Q: What chemical problem does this site pose?

A: The target, a pentapeptide repeat-containing protein from Oscillatoriales, presents a mostly loop-built surface where aromatic and aliphatic side chains lie among acids, small polar groups and an arginine. A binder has to cover the greasy parts without stranding the charges. All structures and binding effects here come from computer prediction, not from experiment.

Q: The binder is an antibody Fv, numbered sequentially along each chain, and these are the starting sequences.

Target: MPSYKEHIVAASELLQRYAAGERKFEQAYLSGANLQGAVLHGIDLEESILTGANLKGADLRGADLSWVDLSQADLSGADLRGACLTRADLNQTNLSRANLLKADLSLTDLSSTNLSEATMPDGKLHQS

Starting binder: VH: QVQLVQSGAEVKKPGASVKVSCKASGYTFIIYYIHWVRQAPGQGLEWMGWINADSGETNYTQMFQGRVTMTRDTSISTAYMEVSRLRSDDTAVYYCARSWLNRLMPHRMDVWGKGTTVTVSS VL: QSALTQPPSASGSPGQSVTISCTGTSSDVEYLFLLSWYQQHPGKAPKLMIYEVSRRPSGVPDRFSGSKSGNTASLTVSGLQAEDEADYYCSSRASDYTVVFGGGTKLTVL

The two are predicted to dock like this:
């Protein structure tokens, strides 16, 4: 079984590897990472830890964010069109003004999630 | 509002079995592990195992392998833990607890039941 | 022996700071990466106080803080209050996805 130490990825390392064409970053430890405005479309972050990460305005179109811990993360203004967020932890997550068109939010609890002015998966603006 | 409600205290004789229930409410049951943790009188916390509430997959500590069975019924959001061939040193409070279904963090148990006292005496 | 070693006791006077250590004792335990701390008052269930070494759940006062250095994690309770008298447990995941608890530390407020 892989150790936790093999999952540790600095934000700068992630961005360098992504720019080089790598897309599979399953089970990455990115808690608190500064990824504001990052270009990460199509990234595979399945089952990763992004607790408290800064993803303001990030491009996450088509990303696999299933099972991801995004609790307390800031995804305000992020582009999440077509992203898979199934079974993600969105407790206290800021998704205000995010674009979630055609995103999959199956089996998530949104009761503590900030969705102010977000475009919801069906294309409607969230009215909170 | 999120809570785990456990079944009541049990008194058993050595050699018997006990089955403790843990009913979840206020959240989506199938996106969490349910753990069982026991505490003998005056002793520390001892992790027994977890069950994946979605798949039913279990993982038990080696000490309990072969004596413990963890199950769940998703239709009533309830987990069960059964210990067979009880011994006097199985006398303890048995807690259920949940952790979000991410295999990196099973030790983040954010909600606990109040415990079920099981006394094994002849 | 537990793979996570804690001192059996700690004490301090009201208003002081107390630090409780948790040291990994086995290469099989991934103990410092995502370590959790629990508080338990007598007769009560444990309560999660710290996760991911240093993060606090909602409702936990900021006088509870966590850190790590090398193979040792620490829980610090500052501004010590009478209600902080309790048992404290660290916890980590093992490599086989099982969970390990430390042996516990009894904190006494003098």
């Amino acid at each position: 079984m892989p150790s936790y130490k093999e999952h540790i990825v600095a934000a700068s390392e992630l961005l360098q590897r992504y720019a080089a064409g790598e897309r599979k970053f399953e089970q990455a430890y990115l808690s608190g990472a500064n990824l504001q405005g990052a270009v990460l479309h199509g990234i595979d972050l399945e089952e990763s830890i992004l607790t408290g990460a800064n993803l303001k305005g990030a491009d996450l179109r088509g990303a696999d964010l299933s099972w991801v811990d995004l609790s307390q993360a800031d995804l305000s203004g992020a582009d999440l069109r077509g992203a898979c967020l199934t079974r993600a932890d969105l407790n206290q997550t800021n998704l205000s003004r995010a674009n979630l068109l055609k995103a999959d939010l199956s089996l998530t609890d949104l009761s503590s999630t900030n969705l102010s002015e977000a475009t919801m998966p069906d294309g409607k603006l969230h009215q909170s | 509002q999120v809570q785990l409600v456990q079944s009541g205290a049990e008194v058993k004789k050595p050699g018997a079995s006990v089955k403790v229930s843990c009913k979840a409410s206020g959240y989506t049951f199938i996106i969490y592990y349910i753990h069982w943790v026991r505490q003998a009188p005056g002793q520390g916390l001892e992790w027994m195992g977890w069950i994946n509430a979605d798949s039913g997959e279990t993982n038990y500590t080696q000490m309990f392998q072969g004596r413990v069975t963890m199950t769940r019924d998703t239709s009533i959001s309830t987990a069960y833990m059964e210990v067979s061939r009880l011994r006097s040193d199985d006398t303890a409070v048995y807690y259920c607890a949940r952790s979000w279904l991410n295999r990196l963090m099973p030790h983040r148990m954010d909600v606990w039941g109040k415990g079920t006292t099981v006394t094994v005496s002849s | 022996q537990s793979a996570l070693t804690q001192p059996p006791s700690a004490s301090g006077s009201p208003g002081q700071s107390v630090t409780i250590s948790c040291t990994g004792t086995s290469s099989d335990v991934e103990y410092l990466f995502l370590l959790s701390w629990y508080q338990q008052h007598p007769g009560k269930a444990p309560k999660l106080m710290i996760y991911e070494v240093s993060r606090r759940p909602s409702g936990v006062p900021d006088r509870f803080s966590g850190s790590k250095s090398g193979n040792t994690a620490s829980l610090t309770v500052s501004g010590l209050q009478a209600e902080d008298e309790a048992d404290y447990y660290c916890s980590s995941r093992a490599s086989d996805y099982t969970v390990v608890f430390g042996g516990g530390t009894k904190l006494t407020v003098l």

Each mutant is compared with the parent, the best design so far. Does heavy-chain Leu104Ile make the binder less effective?

A: Yes, it is predicted to be less effective. In CDR-H3, Leu104 rests against target Gln27 and Ile49. Isoleucine is equally greasy but branches nearer the backbone, so shape may matter, though the mutant's placement is too uncertain to tell.

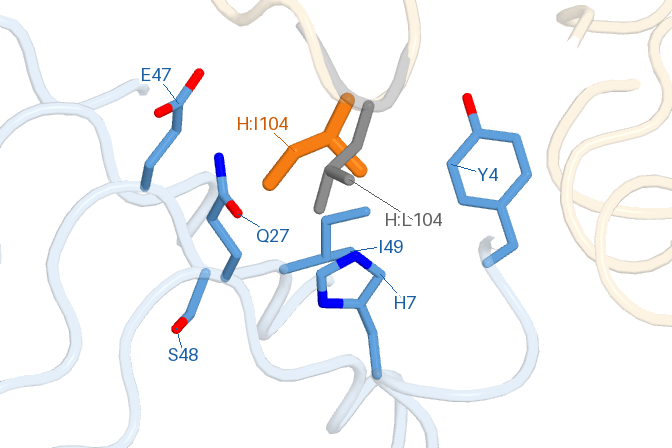
Heavy-chain Leu104Ile overlaid on the parent's pose near target Gln27 and Ile49, with the old side chain gray, the new one orange and target residues blue. Dashes in these pictures mark polar contacts in a single prediction; the text follows the consensus of the predictions, so the two can differ.

Q: Is heavy-chain Trp100Arg a stronger or weaker binder than the parent?

A: Much stronger in the prediction, and it becomes the parent. This CDR-H3 tryptophan lies across target Trp67, Val68, Asp69, Ala88 and Asp89. Arginine instead forms a salt bridge with Asp89 and a hydrogen bond to the backbone of target Arg87, while light-chain Tyr97 leaves target Met1. Pairing with the acid probably suits this patch better than covering it with a ring.

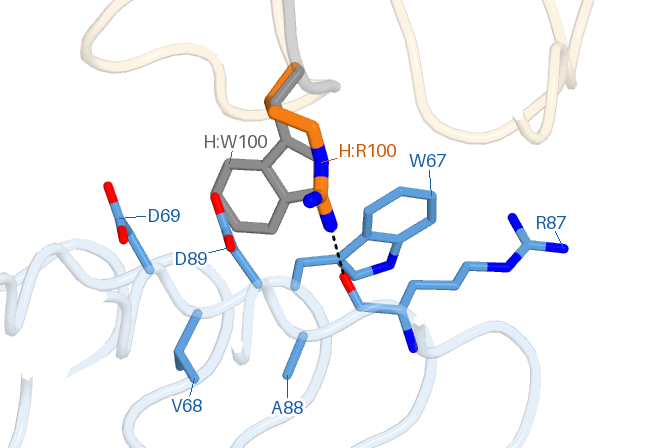
Heavy-chain Trp100Arg beside target Trp67, Arg87 and Asp89.

Q: Is light-chain Arg55Pro favourable or unfavourable for binding?

A: Unfavourable, as computed. Arg55, in CDR-L2, hydrogen-bonds to target Ser31 and the backbone of Thr51, and leans on Thr51. Proline cannot donate hydrogen bonds and keeps no lasting contact. Light-chain Glu52 settles against Thr51, apparently without making up the loss.

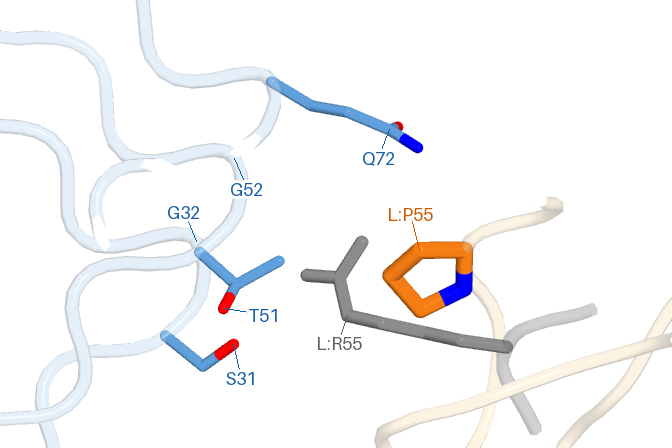
Light-chain Arg55Pro near target Ser31 and Thr51.

Q: With light-chain Arg55Gln, does the binder attach better?

A: No, it is expected to attach far less well, and no reliable pose emerges. Glutamine can donate hydrogen bonds, but it is shorter and neutral. Bridging target Ser31 and Thr51 may need arginine's reach, though the contacts do not explain why glutamine fares worse than proline.

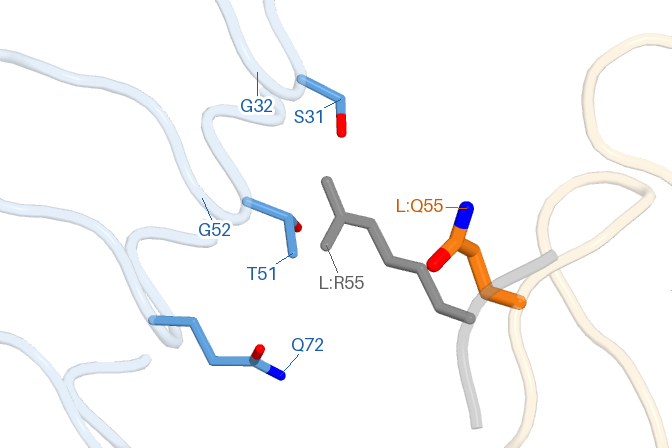
Light-chain Arg55Gln near target Ser31 and Thr51.

Q: Light-chain Arg93Asp would impair recognition of the target. True?

A: True, the prediction shows impaired recognition. In the parent, this CDR-L3 arginine hydrogen-bonds to target Tyr29, whereas the short aspartate holds nothing steadily. Other contacts shift too: heavy-chain Arg108 gains a salt bridge to target Asp89, and heavy-chain Asp54 loses its own to Arg87. The cost may therefore extend beyond the missing hydrogen bond.

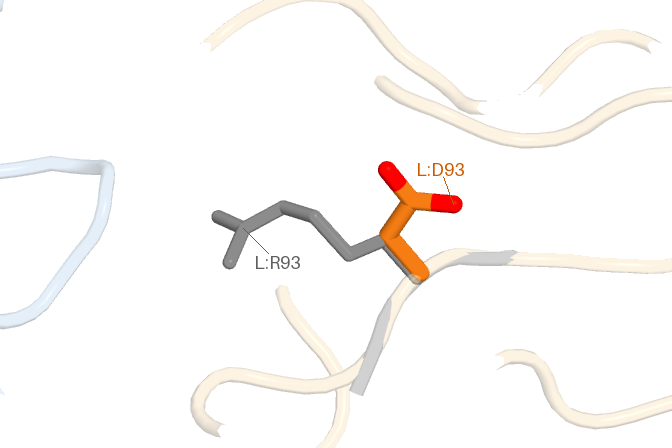
Light-chain Arg93Asp, with the parent overlaid on the mutant's pose and no target residue near enough to draw.

Q: Would heavy-chain Arg100Val be worth keeping?

A: No, predicted binding declines sharply. Valine has neither the charge to pair with target Asp89 nor a side-chain donor for the Arg87 backbone. That is a plausible cause, although the mutant cannot be placed with confidence.

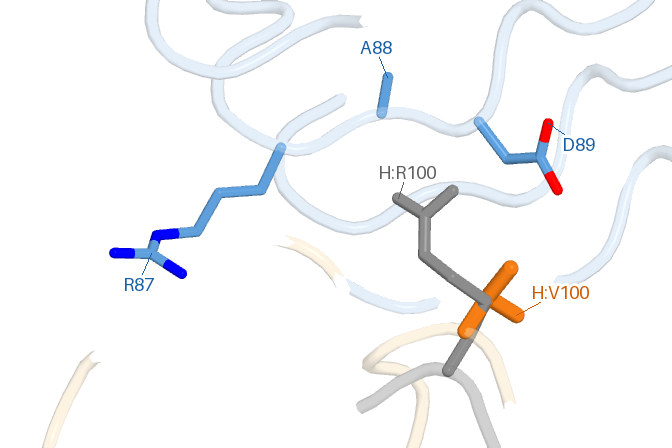
Heavy-chain Arg100Val near target Arg87, Ala88 and Asp89.

Q: Does heavy-chain Leu104Asp reduce the binder's effectiveness?

A: Yes, greatly, according to the model, which finds no dependable arrangement. The parent's leucine nestles among target Gln27, Tyr29 and Ile49. Aspartate would bring a charge into that largely nonpolar spot, close to target Glu47. Taken with the isoleucine result, this suggests that both greasiness and shape count.

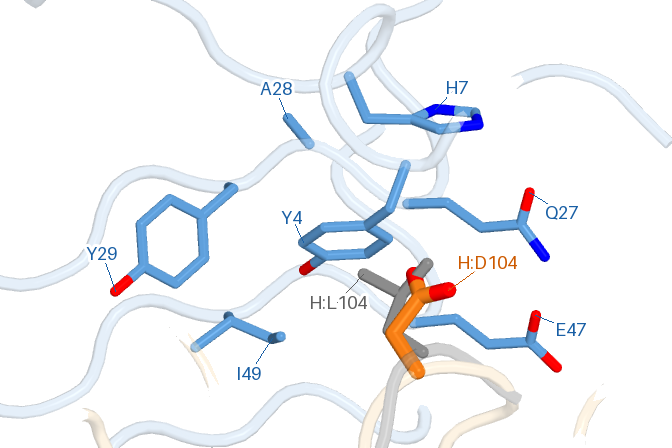
Heavy-chain Leu104Asp near target Gln27, Tyr29, Glu47 and Ile49.

Q: Which describes light-chain Leu34Tyr, stronger or weaker?

A: Far weaker, by prediction. Leu34, in CDR-L1, sits against target Tyr29 and Ile49, a natural match for a compact hydrocarbon. Tyrosine may be too bulky there, but the mutant's pose is too doubtful to demonstrate a clash.

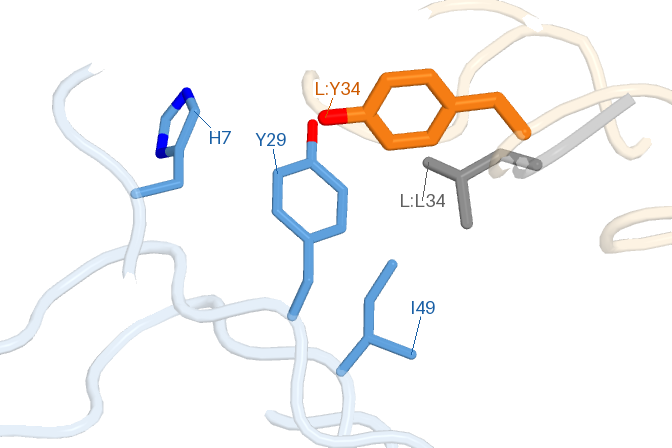
Light-chain Leu34Tyr overlaid on the parent's pose near target Tyr29 and Ile49.

Q: How does light-chain Glu52Asn count for binding, favourable or unfavourable?

A: Strongly unfavourable in the model, with the binding geometry left unsettled. Glu52, in CDR-L2, hydrogen-bonds to target Ser31 and Thr51 despite lying near the like charge of Asp69. Asparagine removes that repulsion, but it is shorter and a weaker acceptor, so the hydrogen bonds may be worth more than the relief.

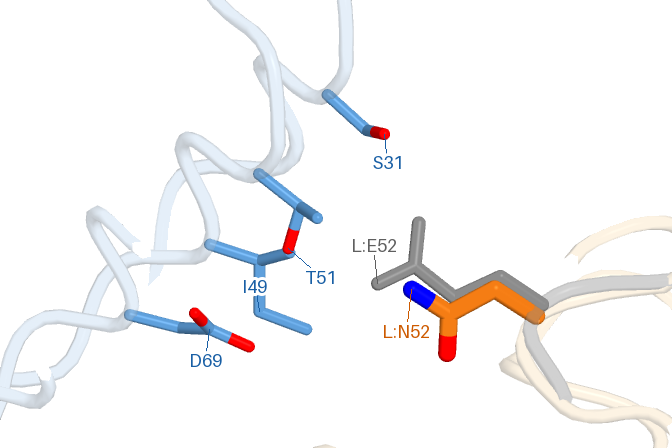
Light-chain Glu52Asn overlaid on the parent's pose near target Ser31, Thr51 and Asp69.

Q: Does the binder hold the target better after heavy-chain Arg100Tyr?

A: No, its computed hold is much poorer, and its position is uncertain. Tyrosine offers length and a hydroxyl, but cannot replace the salt bridge to target Asp89. With tryptophan, valine and tyrosine all behind arginine, positive charge looks like the common explanation.

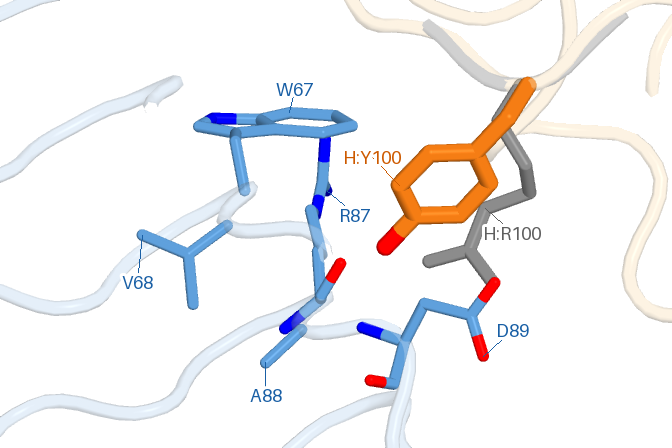
Heavy-chain Arg100Tyr overlaid on the parent's pose near target Arg87 and Asp89.

Q: Is it true that light-chain Glu52Tyr would impair recognition?

A: True, and the predicted loss is large. No trustworthy pose shows what the ring does. Its hydroxyl can form hydrogen bonds, but probably not from where glutamate's carboxylate meets target Ser31 and Thr51.

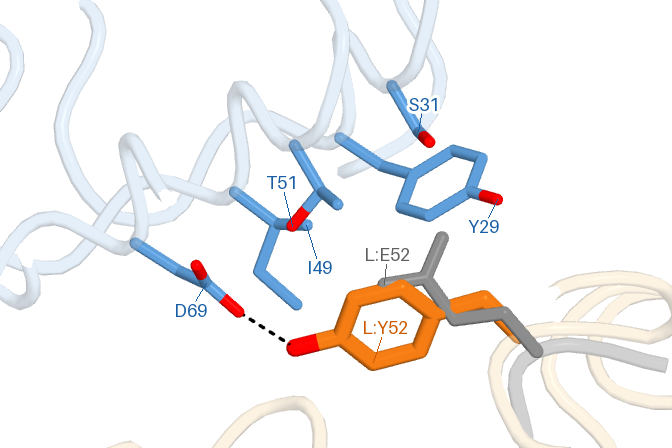
Light-chain Glu52Tyr near target Ser31, Thr51 and Asp69.

Q: If heavy-chain Asn102Tyr were adopted, would it deserve to stay?

A: No, modelled binding falls steeply. Asn102, in CDR-H3, touches target Glu47 and hydrogen-bonds to its backbone. Tyrosine lies instead against Asp69 and Asp89, hydrogen-bonding to the latter. Light-chain Glu30 gains a hydrogen bond to target Ser3, but heavy-chain Arg103 loses its backbone bond to Glu47. The rigid ring may be unsettling the loop's grip on Glu47.

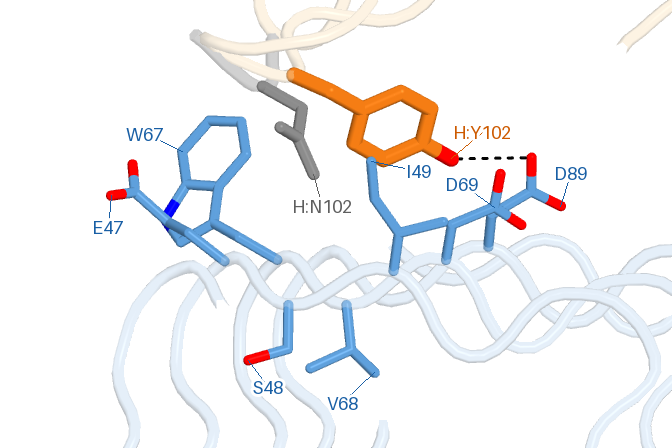
Heavy-chain Asn102Tyr among target Glu47, Asp69 and Asp89.

Q: Does heavy-chain Asn102Met leave the binder less effective?

A: No, it is predicted to be far more effective, and it becomes the parent, with Arg100 retained. Methionine gives up asparagine's hydrogen bond but stays against target Glu47 and extends to Val68 and Asp69. Elsewhere, light-chain Glu30 gains a hydrogen bond to the backbone of target Tyr4, and heavy-chain Met105 leaves Ile49. A flexible, unbranched chain seems to fill this space while preserving Arg103's backbone bond, which tyrosine disrupts.

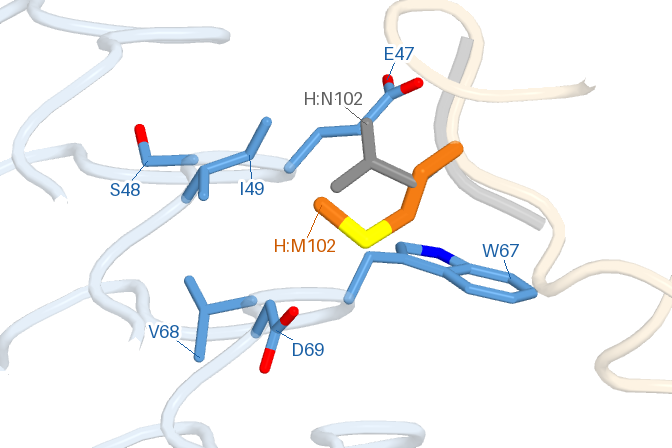
Heavy-chain Asn102Met among target Glu47, Val68 and Asp69.

Q: Against this parent, is light-chain Phe33Leu stronger or weaker?

A: Weaker, as modelled. The CDR-L1 phenylalanine spans target Tyr4, Ile8 and Tyr29, while leucine keeps Ile8 and Tyr29 but misses Tyr4. Hydrogen bonds from light-chain Glu30 to Tyr4 and from Glu52 to Tyr29 also disappear. The broad ring probably helps seat this part of the interface.

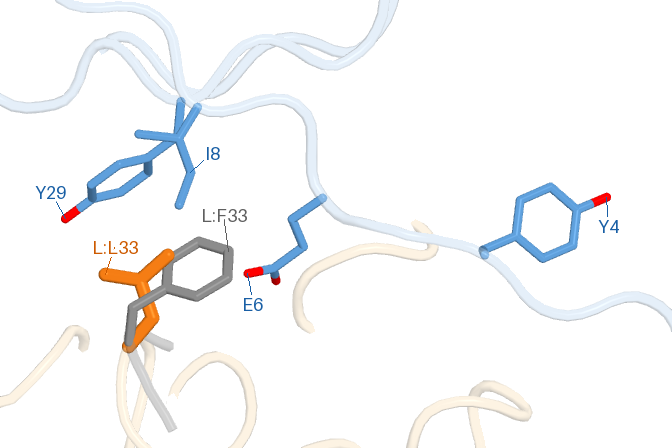
Light-chain Phe33Leu beside target Tyr4, Ile8 and Tyr29.

Q: Would you call light-chain Glu52Leu favourable or unfavourable?

A: Highly unfavourable for predicted binding, with no convincing placement. In this parent, Glu52 hydrogen-bonds to target Tyr29 as well as Ser31 and Thr51, which leucine's side chain cannot do. Amide, aromatic and aliphatic replacements all fall well short, suggesting that these hydroxyls favour a carboxylate at this reach.

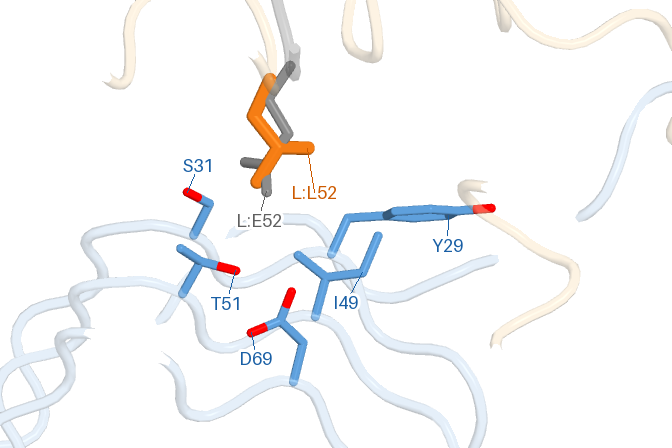
Light-chain Glu52Leu near target Tyr29, Ser31 and Thr51.

Q: Does light-chain Glu30Gly improve attachment?

A: No, predicted attachment is about as before, and the parent stays. Glu30, in CDR-L1, rests on target Tyr4 and hydrogen-bonds to its backbone. Glycine only grazes Tyr4, and light-chain Leu34 loses touch with target Ile49. Glutamate's contacts apparently add little overall, perhaps because water competes well for them.

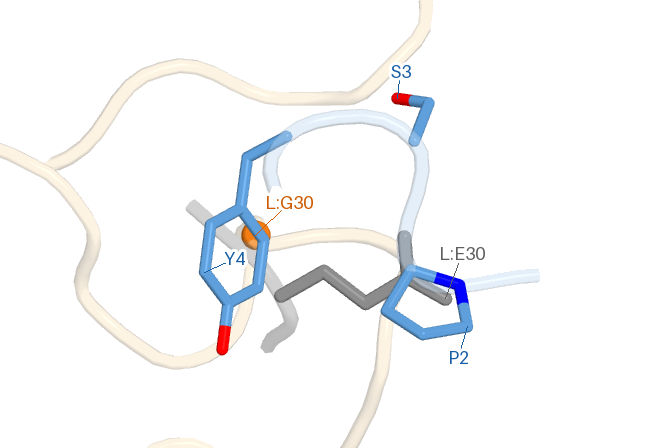
Light-chain Glu30Gly near target Pro2, Ser3 and Tyr4.

Q: Light-chain Glu30Arg would harm recognition. True?

A: True, recognition is expected to suffer. Arginine finds no stable partner in place of target Tyr4. Heavy-chain Met105 regains target Ile49, but heavy-chain Met102 loses Glu47, heavy-chain Leu104 loses His7, and light-chain Phe33 loses Tyr4. Since glycine is tolerated, the harm probably comes from arginine's bulk or charge rather than the absence of glutamate.

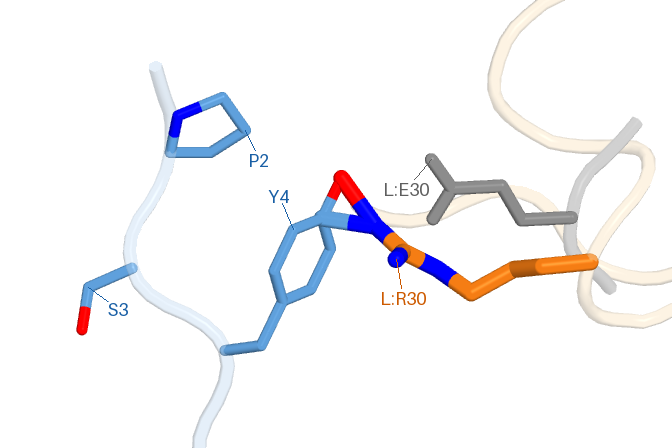
Light-chain Glu30Arg near target Pro2, Ser3 and Tyr4.

Q: Which design comes out best overall?

A: The one carrying heavy-chain Trp100Arg+Asn102Met. It is predicted to bind far better than the start, with a confidently modelled interface.

Final binder: VH: QVQLVQSGAEVKKPGASVKVSCKASGYTFIIYYIHWVRQAPGQGLEWMGWINADSGETNYTQMFQGRVTMTRDTSISTAYMEVSRLRSDDTAVYYCARSRLMRLMPHRMDVWGKGTTVTVSS VL: QSALTQPPSASGSPGQSVTISCTGTSSDVEYLFLLSWYQQHPGKAPKLMIYEVSRRPSGVPDRFSGSKSGNTASLTVSGLQAEDEADYYCSSRASDYTVVFGGGTKLTVL

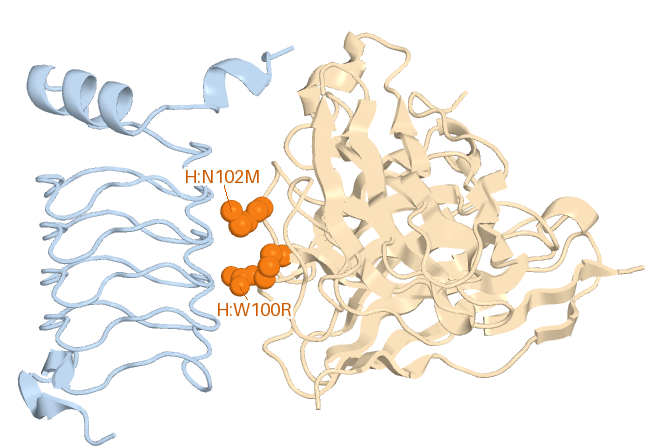
The final complex, with the target pale blue, the binder pale orange and the side chains that differ from the start as orange spheres.

Q: What does this target want from a binder?

A: In the heavy-chain CDR-H3, the predictions favour arginine at 100 for target Asp89 and the Arg87 backbone, flexible methionine at 102 across Glu47, Val68 and Asp69, and leucine at 104 against Gln27 and Ile49. Heavy-chain Arg103 and Arg108 pair with target Glu47 and Asp69, though no substitution tests them.

In the light chain, they favour an aromatic ring at 33 and a compact leucine at 34 for the nonpolar surface around target Tyr29. Glutamate at 52 and arginine at 55 suit the polar groups of target Ser31 and Thr51, and arginine is preferred to aspartate at 93. Position 30 can do without its side chain.

They argue against neutral residues at heavy-chain 100, tyrosine at heavy-chain 102 or light-chain 34, early branching or an acid at heavy-chain 104, and arginine at light-chain 30. They also discourage giving up the hydrogen bonds of light-chain Glu52 just to remove its like-charge approach to target Asp69.